Tuning an antibody against a Mu transposase C-terminal domain protein

The target is a Mu transposase C-terminal domain-containing protein from Escherichia coli, possibly just one domain of it. The site is largely helical, mixing aromatic and charged side chains, with strands and loops alongside.

The target sequence: MANLTGRLRTAPEELVRINLLPHESATVSELGIRLFGCFYTCQEAIREGWFHRGQGRRPTGVTVAYDPRSADHIYLRPSNSLKDYWVCDLADRSRRFRGMTFWDVWLLSREERRSDTNA

The binder is an antibody Fv, which starts as: VH: QVQLQQSGGGLVQPGGSMKIFCAASGFPMKDRRNDWVRQSPEKGLEWVAEILREEAGGETYYAESVKGRFTITRDDSKSRMSLQMNSLRAEDTGIYYCSGTGYLPPYWGQGTTVTVSS VL: DIQLTQTPLSLPVSLGDQASISCRSSQSLDDDDDDNFYHWYLQKPGQSPKLLIYKVSHRASGVPDRFSGSGSGTDFTLKISSVEAEDLGVYFCSQDTADTTFGGGTKLEIK

In silico complex, binder last:
Amino acid sequence: MANLTGRLRTAPEELVRINLLPHESATVSELGIRLFGCFYTCQEAIREGWFHRGQGRRPTGVTVAYDPRSADHIYLRPSNSLKDYWVCDLADRSRRFRGMTFWDVWLLSREERRSDTNA
Amino acid sequence: QVQLQQSGGGLVQPGGSMKIFCAASGFPMKDRRNDWVRQSPEKGLEWVAEILREEAGGETYYAESVKGRFTITRDDSKSRMSLQMNSLRAEDTGIYYCSGTGYLPPYWGQGTTVTVSS
Amino acid sequence: DIQLTQTPLSLPVSLGDQASISCRSSQSLDDDDDDNFYHWYLQKPGQSPKLLIYKVSHRASGVPDRFSGSGSGTDFTLKISSVEAEDLGVYFCSQDTADTTFGGGTKLEIK
Repeated sequence: MANLTGRLRTAPEELVRINLLPHESATVSELGIRLFGCFYTCQEAIREGWFHRGQGRRPTGVTVAYDPRSADHIYLRPSNSLKDYWVCDLADRSRRFRGMTFWDVWLLSREERRSDTNA
Repeated sequence: QVQLQQSGGGLVQPGGSMKIFCAASGFPMKDRRNDWVRQSPEKGLEWVAEILREEAGGETYYAESVKGRFTITRDDSKSRMSLQMNSLRAEDTGIYYCSGTGYLPPYWGQGTTVTVSS
Repeated sequence: DIQLTQTPLSLPVSLGDQASISCRSSQSLDDDDDDNFYHWYLQKPGQSPKLLIYKVSHRASGVPDRFSGSGSGTDFTLKISSVEAEDLGVYFCSQDTADTTFGGGTKLEIK
């Protein structure tokens, strides 16, 4: 299971970390997996055809774990099992959020909405 | 360590003016949104005004009940926010808190009392 | 303007009781971005408000797990599974989606 190339958490260690992260419902569309206004993709979801136009293979919602300190990745729970996860990366349409915390993401969203109220 | 220290306040007659202050330590106040929130027995907690972070343009917004009478400003050189209150009315009486609600956890000052009474 | 209506206004309890406080929004705060800026604060006598729960269900740092938040649409709830003496005070809900509003408060007090 453990891989010796570079810095690596073992699979059990990483699984424990992810199980302790906050979990949230995310929606899925042709644009990706959406959480807090950010869009994500992963190879597993691409192989399952989740992002094709026409919704035949896509779930309506999924459970994800996220680290508030980094919006770069989310961890999708494919069966709501505590044994498995898919690592999802920010999609191109959400690349402006790379390197941000989710706190930064939420603050930007609030500012944008505020500006719209009295434009 | 982040702290918000408030000053000013006190008794003022209706129609009068007063300025209250909020000084930050441990962070540059310009980097996040800051707010004034007041509290009275009659209305509970009531948002009063906000100033957006400088990088977002430093735009200011006011509750309808104070618009045109109150002015929020931020002095970056002193890391201090102020609220100028003009044409004060009895219903402006309350405890005024400054708050850094653009942070988690949000920082709240200790409160300063403004009493508008003849 | 979004209005927040809290119920009840006063909630007398015995220590160890479960407590439940409701907050109803005049319009839905859920939007296409899944952002939900509903928060819960506790204010103890003589103190400033202190954040308990943010974005509906996330406990702030240092908040015991006996506090939980839930809700969607216009209806949001704060629950305390077993009330302790340190939990007494006034609870406020708030929303911070585009502007900022507060609920009227719920006083949690001993019977």

Every structure and outcome here comes from computational prediction, with nothing measured in an assay. Binder residues are marked VH or VL and numbered sequentially along each chain, while unmarked residues belong to the target. Each variant is compared with its parent, the best design so far.

VL Phe37 rests against the target's Trp106 and Arg113. Can I order VL Phe37Tyr without worrying about losing binding? Yes, predicted binding holds steady. The tyrosine keeps Arg113 but loses Trp106, and the salt bridge from VL Asp35 to Arg113 disappears. Either ring seems acceptable, and the parent stays.

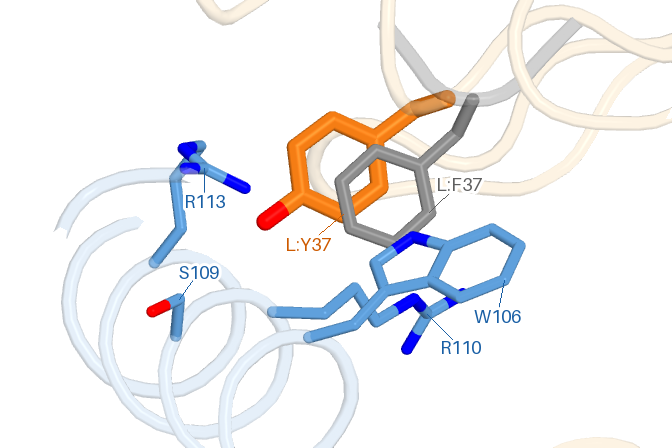
VL Phe37Tyr, with the old side chain gray, the new one orange, and target Trp106, Ser109, Arg110 and Arg113 blue. Here and below, any dashes link polar atoms that lie close in one sampled model; a bond that most other predictions lack is treated as absent in the text.

VH Arg33 sits near another positive charge, the target's Arg110. Is VH Arg33Gln harmful or helpful? Very harmful, according to the prediction. No reliable pose emerges. Removing a like charge sounds sensible, and the contacts do not explain the loss.

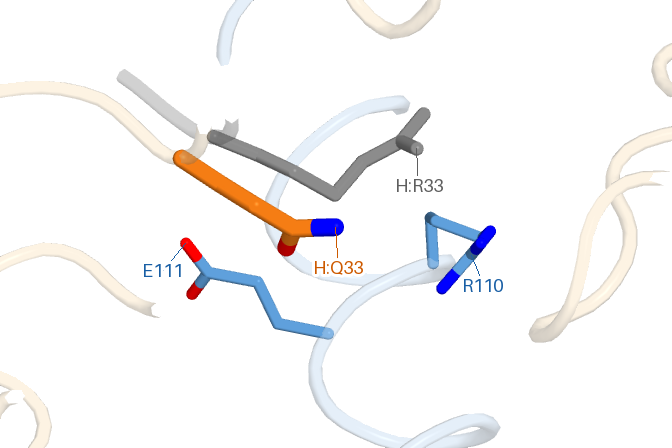
VH Arg33Gln, laid onto the parent's pose beside target Arg110 and Glu111.

VL Phe37 touches Trp106 and Arg113, VL Asp96 forms a salt bridge with Arg110, VL Thr97 leans on Arg113, and VL Ser57 has no steady contact. Suppose someone swapped in VL Phe37Gly, Ser57Ala, Asp96Tyr and Thr97Tyr. Would that be an upgrade for binding? No, a large predicted downgrade. The antibody cannot be placed with confidence. Losing a ring and a charge pair may contribute, but no substitution can be singled out.

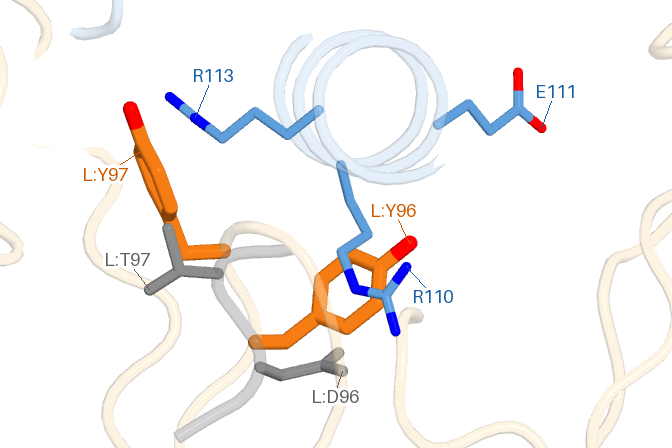
VL Asp96Tyr and Thr97Tyr, laid onto the parent's pose beside target Arg110, Glu111 and Arg113.

VL Asp32 grazes Arg34, VL Asp35 pairs with Arg113, VL His58 hydrogen-bonds to Tyr66, and VL Ala98 makes backbone hydrogen bonds with Arg110 and Arg114. Is the variant with VL Asp32Thr, Asp35Tyr, His58Gln and Ala98Asp an improvement over the parent? No, it's a long step backward in the model. With no dependable pose and several contacts altered together, the cause stays open.

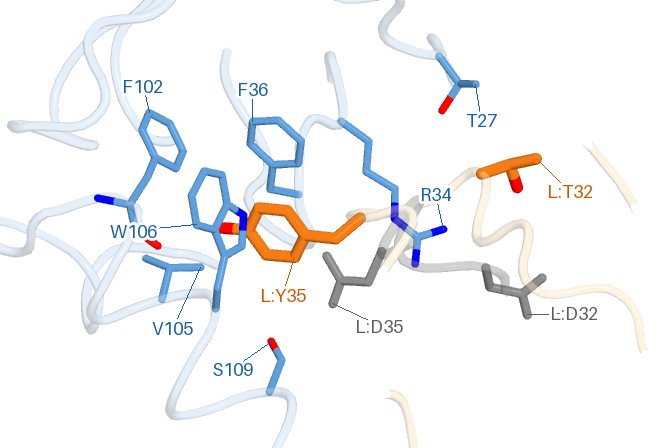
VL Asp32Thr and Asp35Tyr, laid onto the parent's pose near target Arg34, Phe36, Trp106 and Ser109.

VH Thr101, in CDR-H3, has no steady contact with the target. Can I order VH Thr101Leu without risking binding? Yes, binding is predicted to improve. The leucine only brushes Trp103, but VL His39 now meets Trp103, VL Phe37 reaches Leu107, and VH Ala56 touches Glu111. The larger, nonpolar side chain may help neighboring loops settle. This variant becomes the parent.

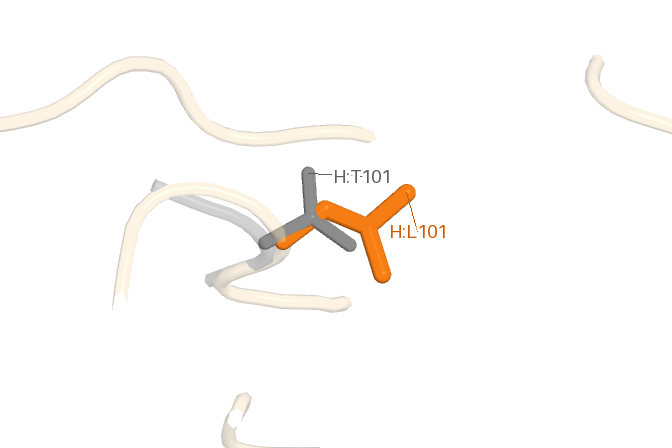
VH Thr101Leu, with no target residue close enough to draw.

VH Arg33 now lies against Arg110, VH Leu101 and VH Tyr103 skim Trp103, and VL Asp35 pairs with Arg113. Is combining VH Arg33Ile, Leu101Pro and Tyr103Glu with VL Asp35Asn harmful or helpful? Harmful, the model suggests. VH Glu103 contacts Trp103 and Trp106, VH Pro101 grazes Leu107, and VL Asn35 meets Phe36. However, VH Ile33 loses Arg110, and the backbone hydrogen bond between VH Gly102 and Trp103 goes, along with some VL packing. Together, the losses seem to outweigh the gains.

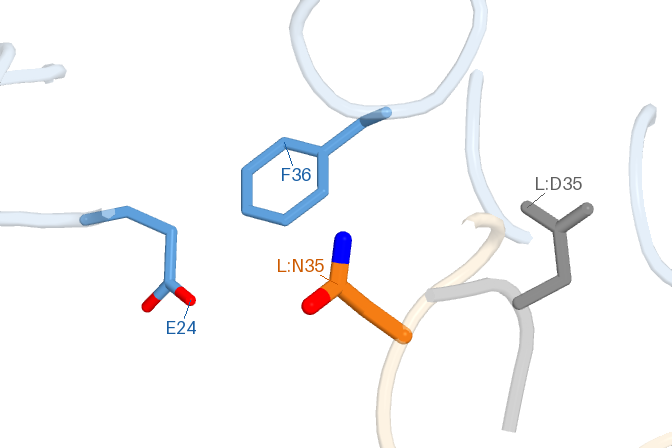
VL Asp35Asn with target Glu24 and Phe36.

VH Gly102 makes that backbone hydrogen bond to Trp103 from CDR-H3. Suppose someone swapped in VH Gly102Asp. Would that be an upgrade? No, a predicted downgrade. The antibody adopts a different pose, where the aspartate forms salt bridges with Arg96 and Arg113. The original arrangement may have no room for this side chain, and new charge pairs apparently do not compensate.

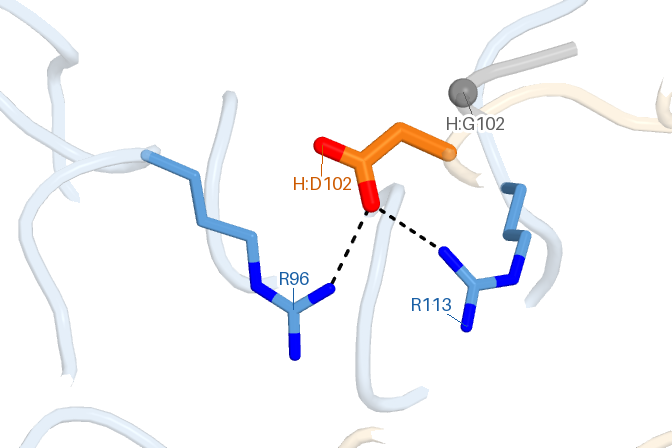
VH Gly102Asp with target Arg96 and Arg113.

Valine would put an uncharged, branched side chain at the same contact with Trp103. Is the VH Gly102Val variant an improvement over the parent? No, it's predicted to be a big step backward, with no convincing pose. Since acidic and nonpolar replacements both suffer, the loop probably depends on glycine's small size or backbone freedom.

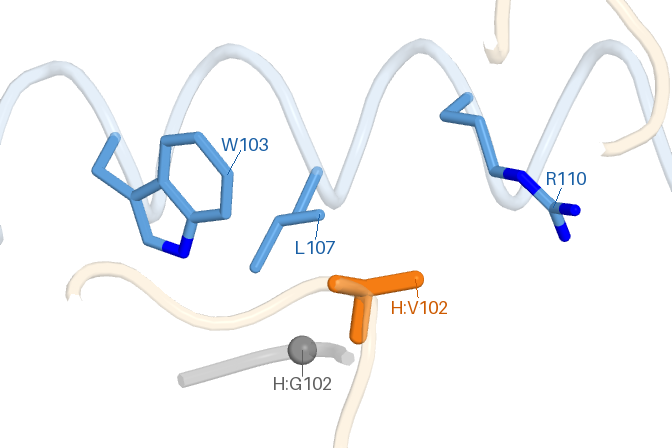
VH Gly102Val, laid onto the parent's pose beside target Trp103, Leu107 and Arg110.

VH Arg32 pairs with Asp104, while VH Gly102, VL His58 and VL Thr97 hydrogen-bond to Trp103, Tyr66 and Arg113, respectively. Can I order VH Arg32Trp and Gly102Ile with VL His58Leu and Thr97Glu without losing binding? No, predicted binding drops sharply, and the pose is uncertain. Replacing the glycine is a plausible cause, given the single substitutions, though the other changes may contribute.

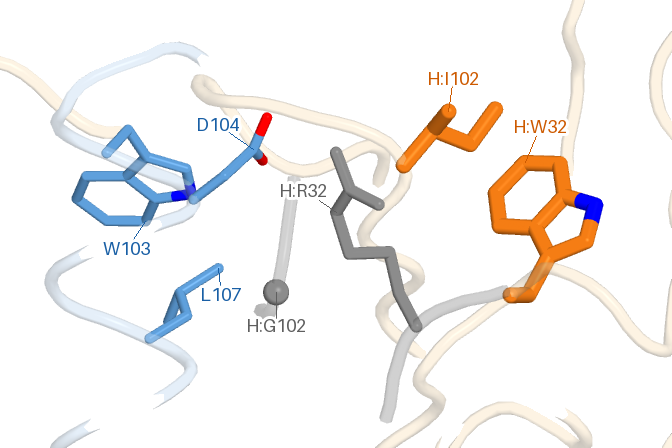
VH Arg32Trp and Gly102Ile, laid onto the parent's pose beside target Trp103, Asp104 and Leu107.

VH Arg33, in CDR-H1, presses against Arg110 despite their shared charge. Is VH Arg33Tyr harmful or helpful? Harmful, going by the prediction. The tyrosine finds no steady partner and the pose shifts. New contacts include a salt bridge from VH Asp35 to Arg110, but VH Arg32 loses Asp104 and VH Gly102 loses its bond to Trp103. Alongside the glutamine result, this suggests that arginine helps maintain the overall pose.

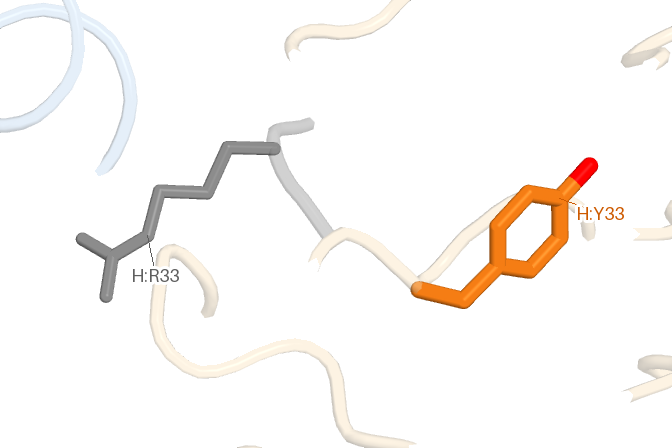
VH Arg33Tyr, with no target residue near enough to show.

VL Asp35, in CDR-L1, forms a salt bridge with Arg113. Suppose someone swapped in VL Asp35Asn alone. Would that be an upgrade? No, more of a wash in the model. The asparagine hydrogen-bonds to Trp106 and Ser109, while VL Asp31 takes over Arg113. That handover may offset losses elsewhere, including the bridge between VH Arg32 and Asp104. The parent is unchanged.

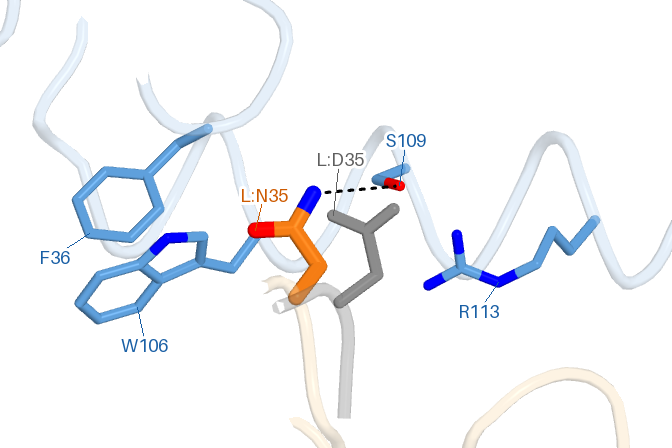
VL Asp35Asn with target Phe36, Trp106, Ser109 and Arg113.

VL His58, in CDR-L2, hydrogen-bonds to Tyr66. Is the VL His58Ile variant an improvement over the parent for binding the target? Yes, a predicted improvement. Isoleucine nestles against Pro22, Tyr66, Pro68 and Trp106. This patch of prolines and aromatic rings probably rewards nonpolar packing more than a hydrogen bond. The substitution is carried forward.

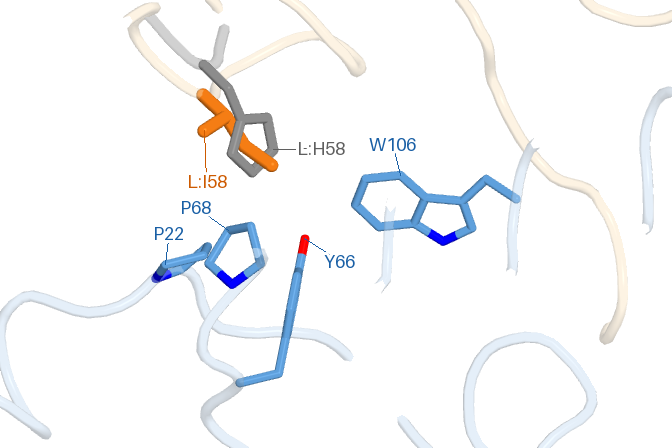
VL His58Ile with target Pro22, Tyr66, Pro68 and Trp106.

VH Leu104 rests on Trp103, VH Pro105 has no steady contact, VL Asp35 pairs with Arg113, and VL Phe37 touches Trp106, Leu107 and Arg110. Can I order VH Leu104Asp and Pro105Gln with VL Asp35Asn and Phe37Tyr without worrying about binding? Yes, binding is expected to improve, and all four enter the parent.

In a shifted pose, VL Tyr37 lies against Trp106, Ser109, Arg110 and Arg113 and hydrogen-bonds to the Ser109 backbone. The other three new residues make only glancing contacts. VH Leu101 now presses on Trp103 and Trp106, although VL Asp33 loses its salt bridge with Arg34. Each VL substitution is neutral alone in an earlier parent, so the gain may come from the VH pair or from the combination.

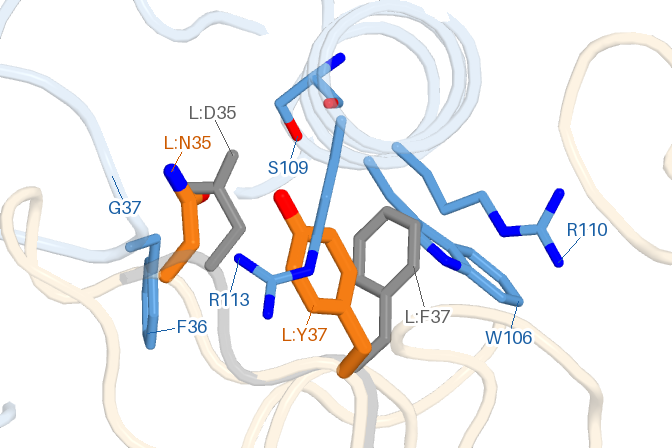
VL Phe37Tyr and Asp35Asn with target Phe36, Gly37, Trp106, Ser109, Arg110 and Arg113.

VL Asp33 now only skims Arg34, Gly37 and Phe39. Is VL Asp33Tyr harmful or helpful? Harmful, as modelled. The tyrosine makes a backbone hydrogen bond with Arg34, but VH Arg33 loses its packing against Arg110, and VL Tyr54 its bond to the Trp103 backbone. A small acidic residue may suit the neighborhood of Arg34 better than a bulky ring.

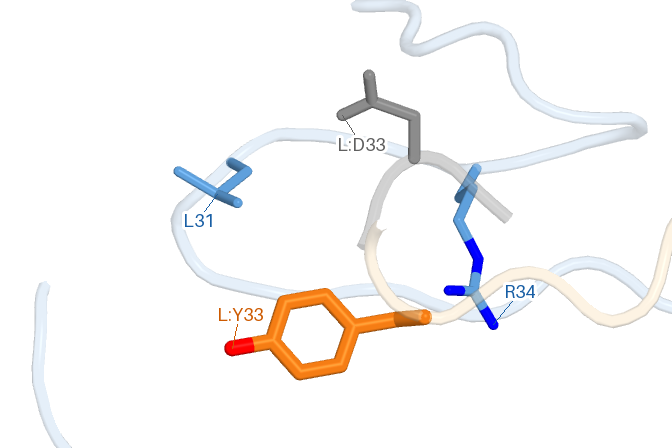
VL Asp33Tyr with target Leu31 and Arg34.

VH Lys30, in CDR-H1, has no lasting contact with the target. Suppose someone swapped in VH Lys30Gly. Would that be an upgrade? No, the prediction is a wash. Glycine finds no partner either, so this side chain probably matters little to the interface. The parent keeps its lysine.

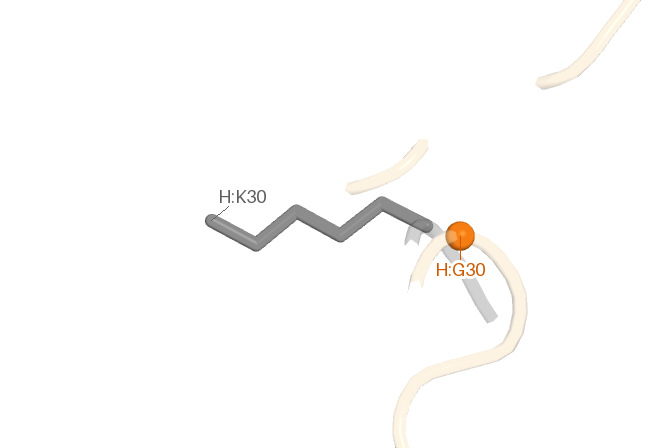
VH Lys30Gly, with no target residue within drawing range.

VH Gln105, in CDR-H3, lightly touches Trp103. Is the VH Gln105Tyr variant an improvement over the parent? No, it's a large step backward in predicted binding. The tyrosine makes no steady contact. Despite some gains elsewhere, VH Leu101 loses its packing against Trp103, VH Arg32 against Leu107, and VH Arg33 against Arg110. The ring may disturb how the loop sits, in a way that proline and glutamine do not.

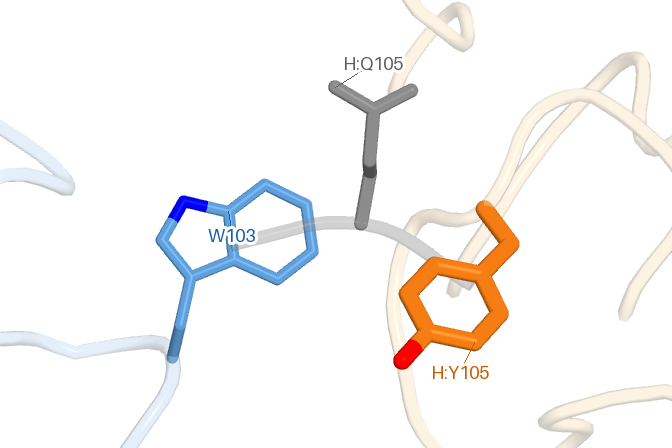
VH Gln105Tyr with target Trp103.

The best design carries VH Thr101Leu, Leu104Asp and Pro105Gln with VL Asp35Asn, Phe37Tyr and His58Ile. It is predicted to bind far better than the start, with a confidently modelled interface.

Its sequence: VH: QVQLQQSGGGLVQPGGSMKIFCAASGFPMKDRRNDWVRQSPEKGLEWVAEILREEAGGETYYAESVKGRFTITRDDSKSRMSLQMNSLRAEDTGIYYCSGLGYDQPYWGQGTTVTVSS VL: DIQLTQTPLSLPVSLGDQASISCRSSQSLDDDDDNNYYHWYLQKPGQSPKLLIYKVSIRASGVPDRFSGSGSGTDFTLKISSVEAEDLGVYFCSQDTADTTFGGGTKLEIK

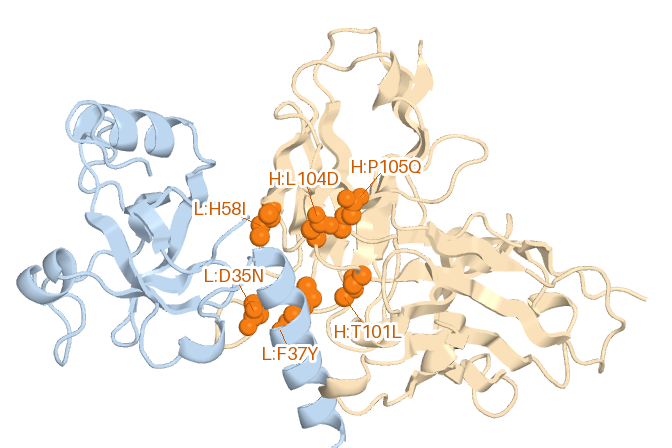
The final complex, with the target pale blue, the binder pale orange and side chains that differ from the start as orange spheres.

For this target, the predictions favor nonpolar and aromatic cover for Trp103 and Trp106, supplied by VH Leu101, VL Tyr37 and VL Tyr54, with a nonpolar VL Ile58 against Tyr66 and Pro68. Complementary charges complete the interface. VH Glu50, VL Asp96 and VL Asp99 meet Arg110 or Arg114, while VH Arg32 and VH Arg53 meet Asp104 and Glu111, though none of these positions is tested alone.

The predictions also favor keeping VH Gly102 free of a side chain and retaining VH Arg33 despite its like-charged neighbor. They argue against a bulky tyrosine in place of VL Asp33 or VH Gln105, where even a lightly touching residue appears to influence contacts across the interface.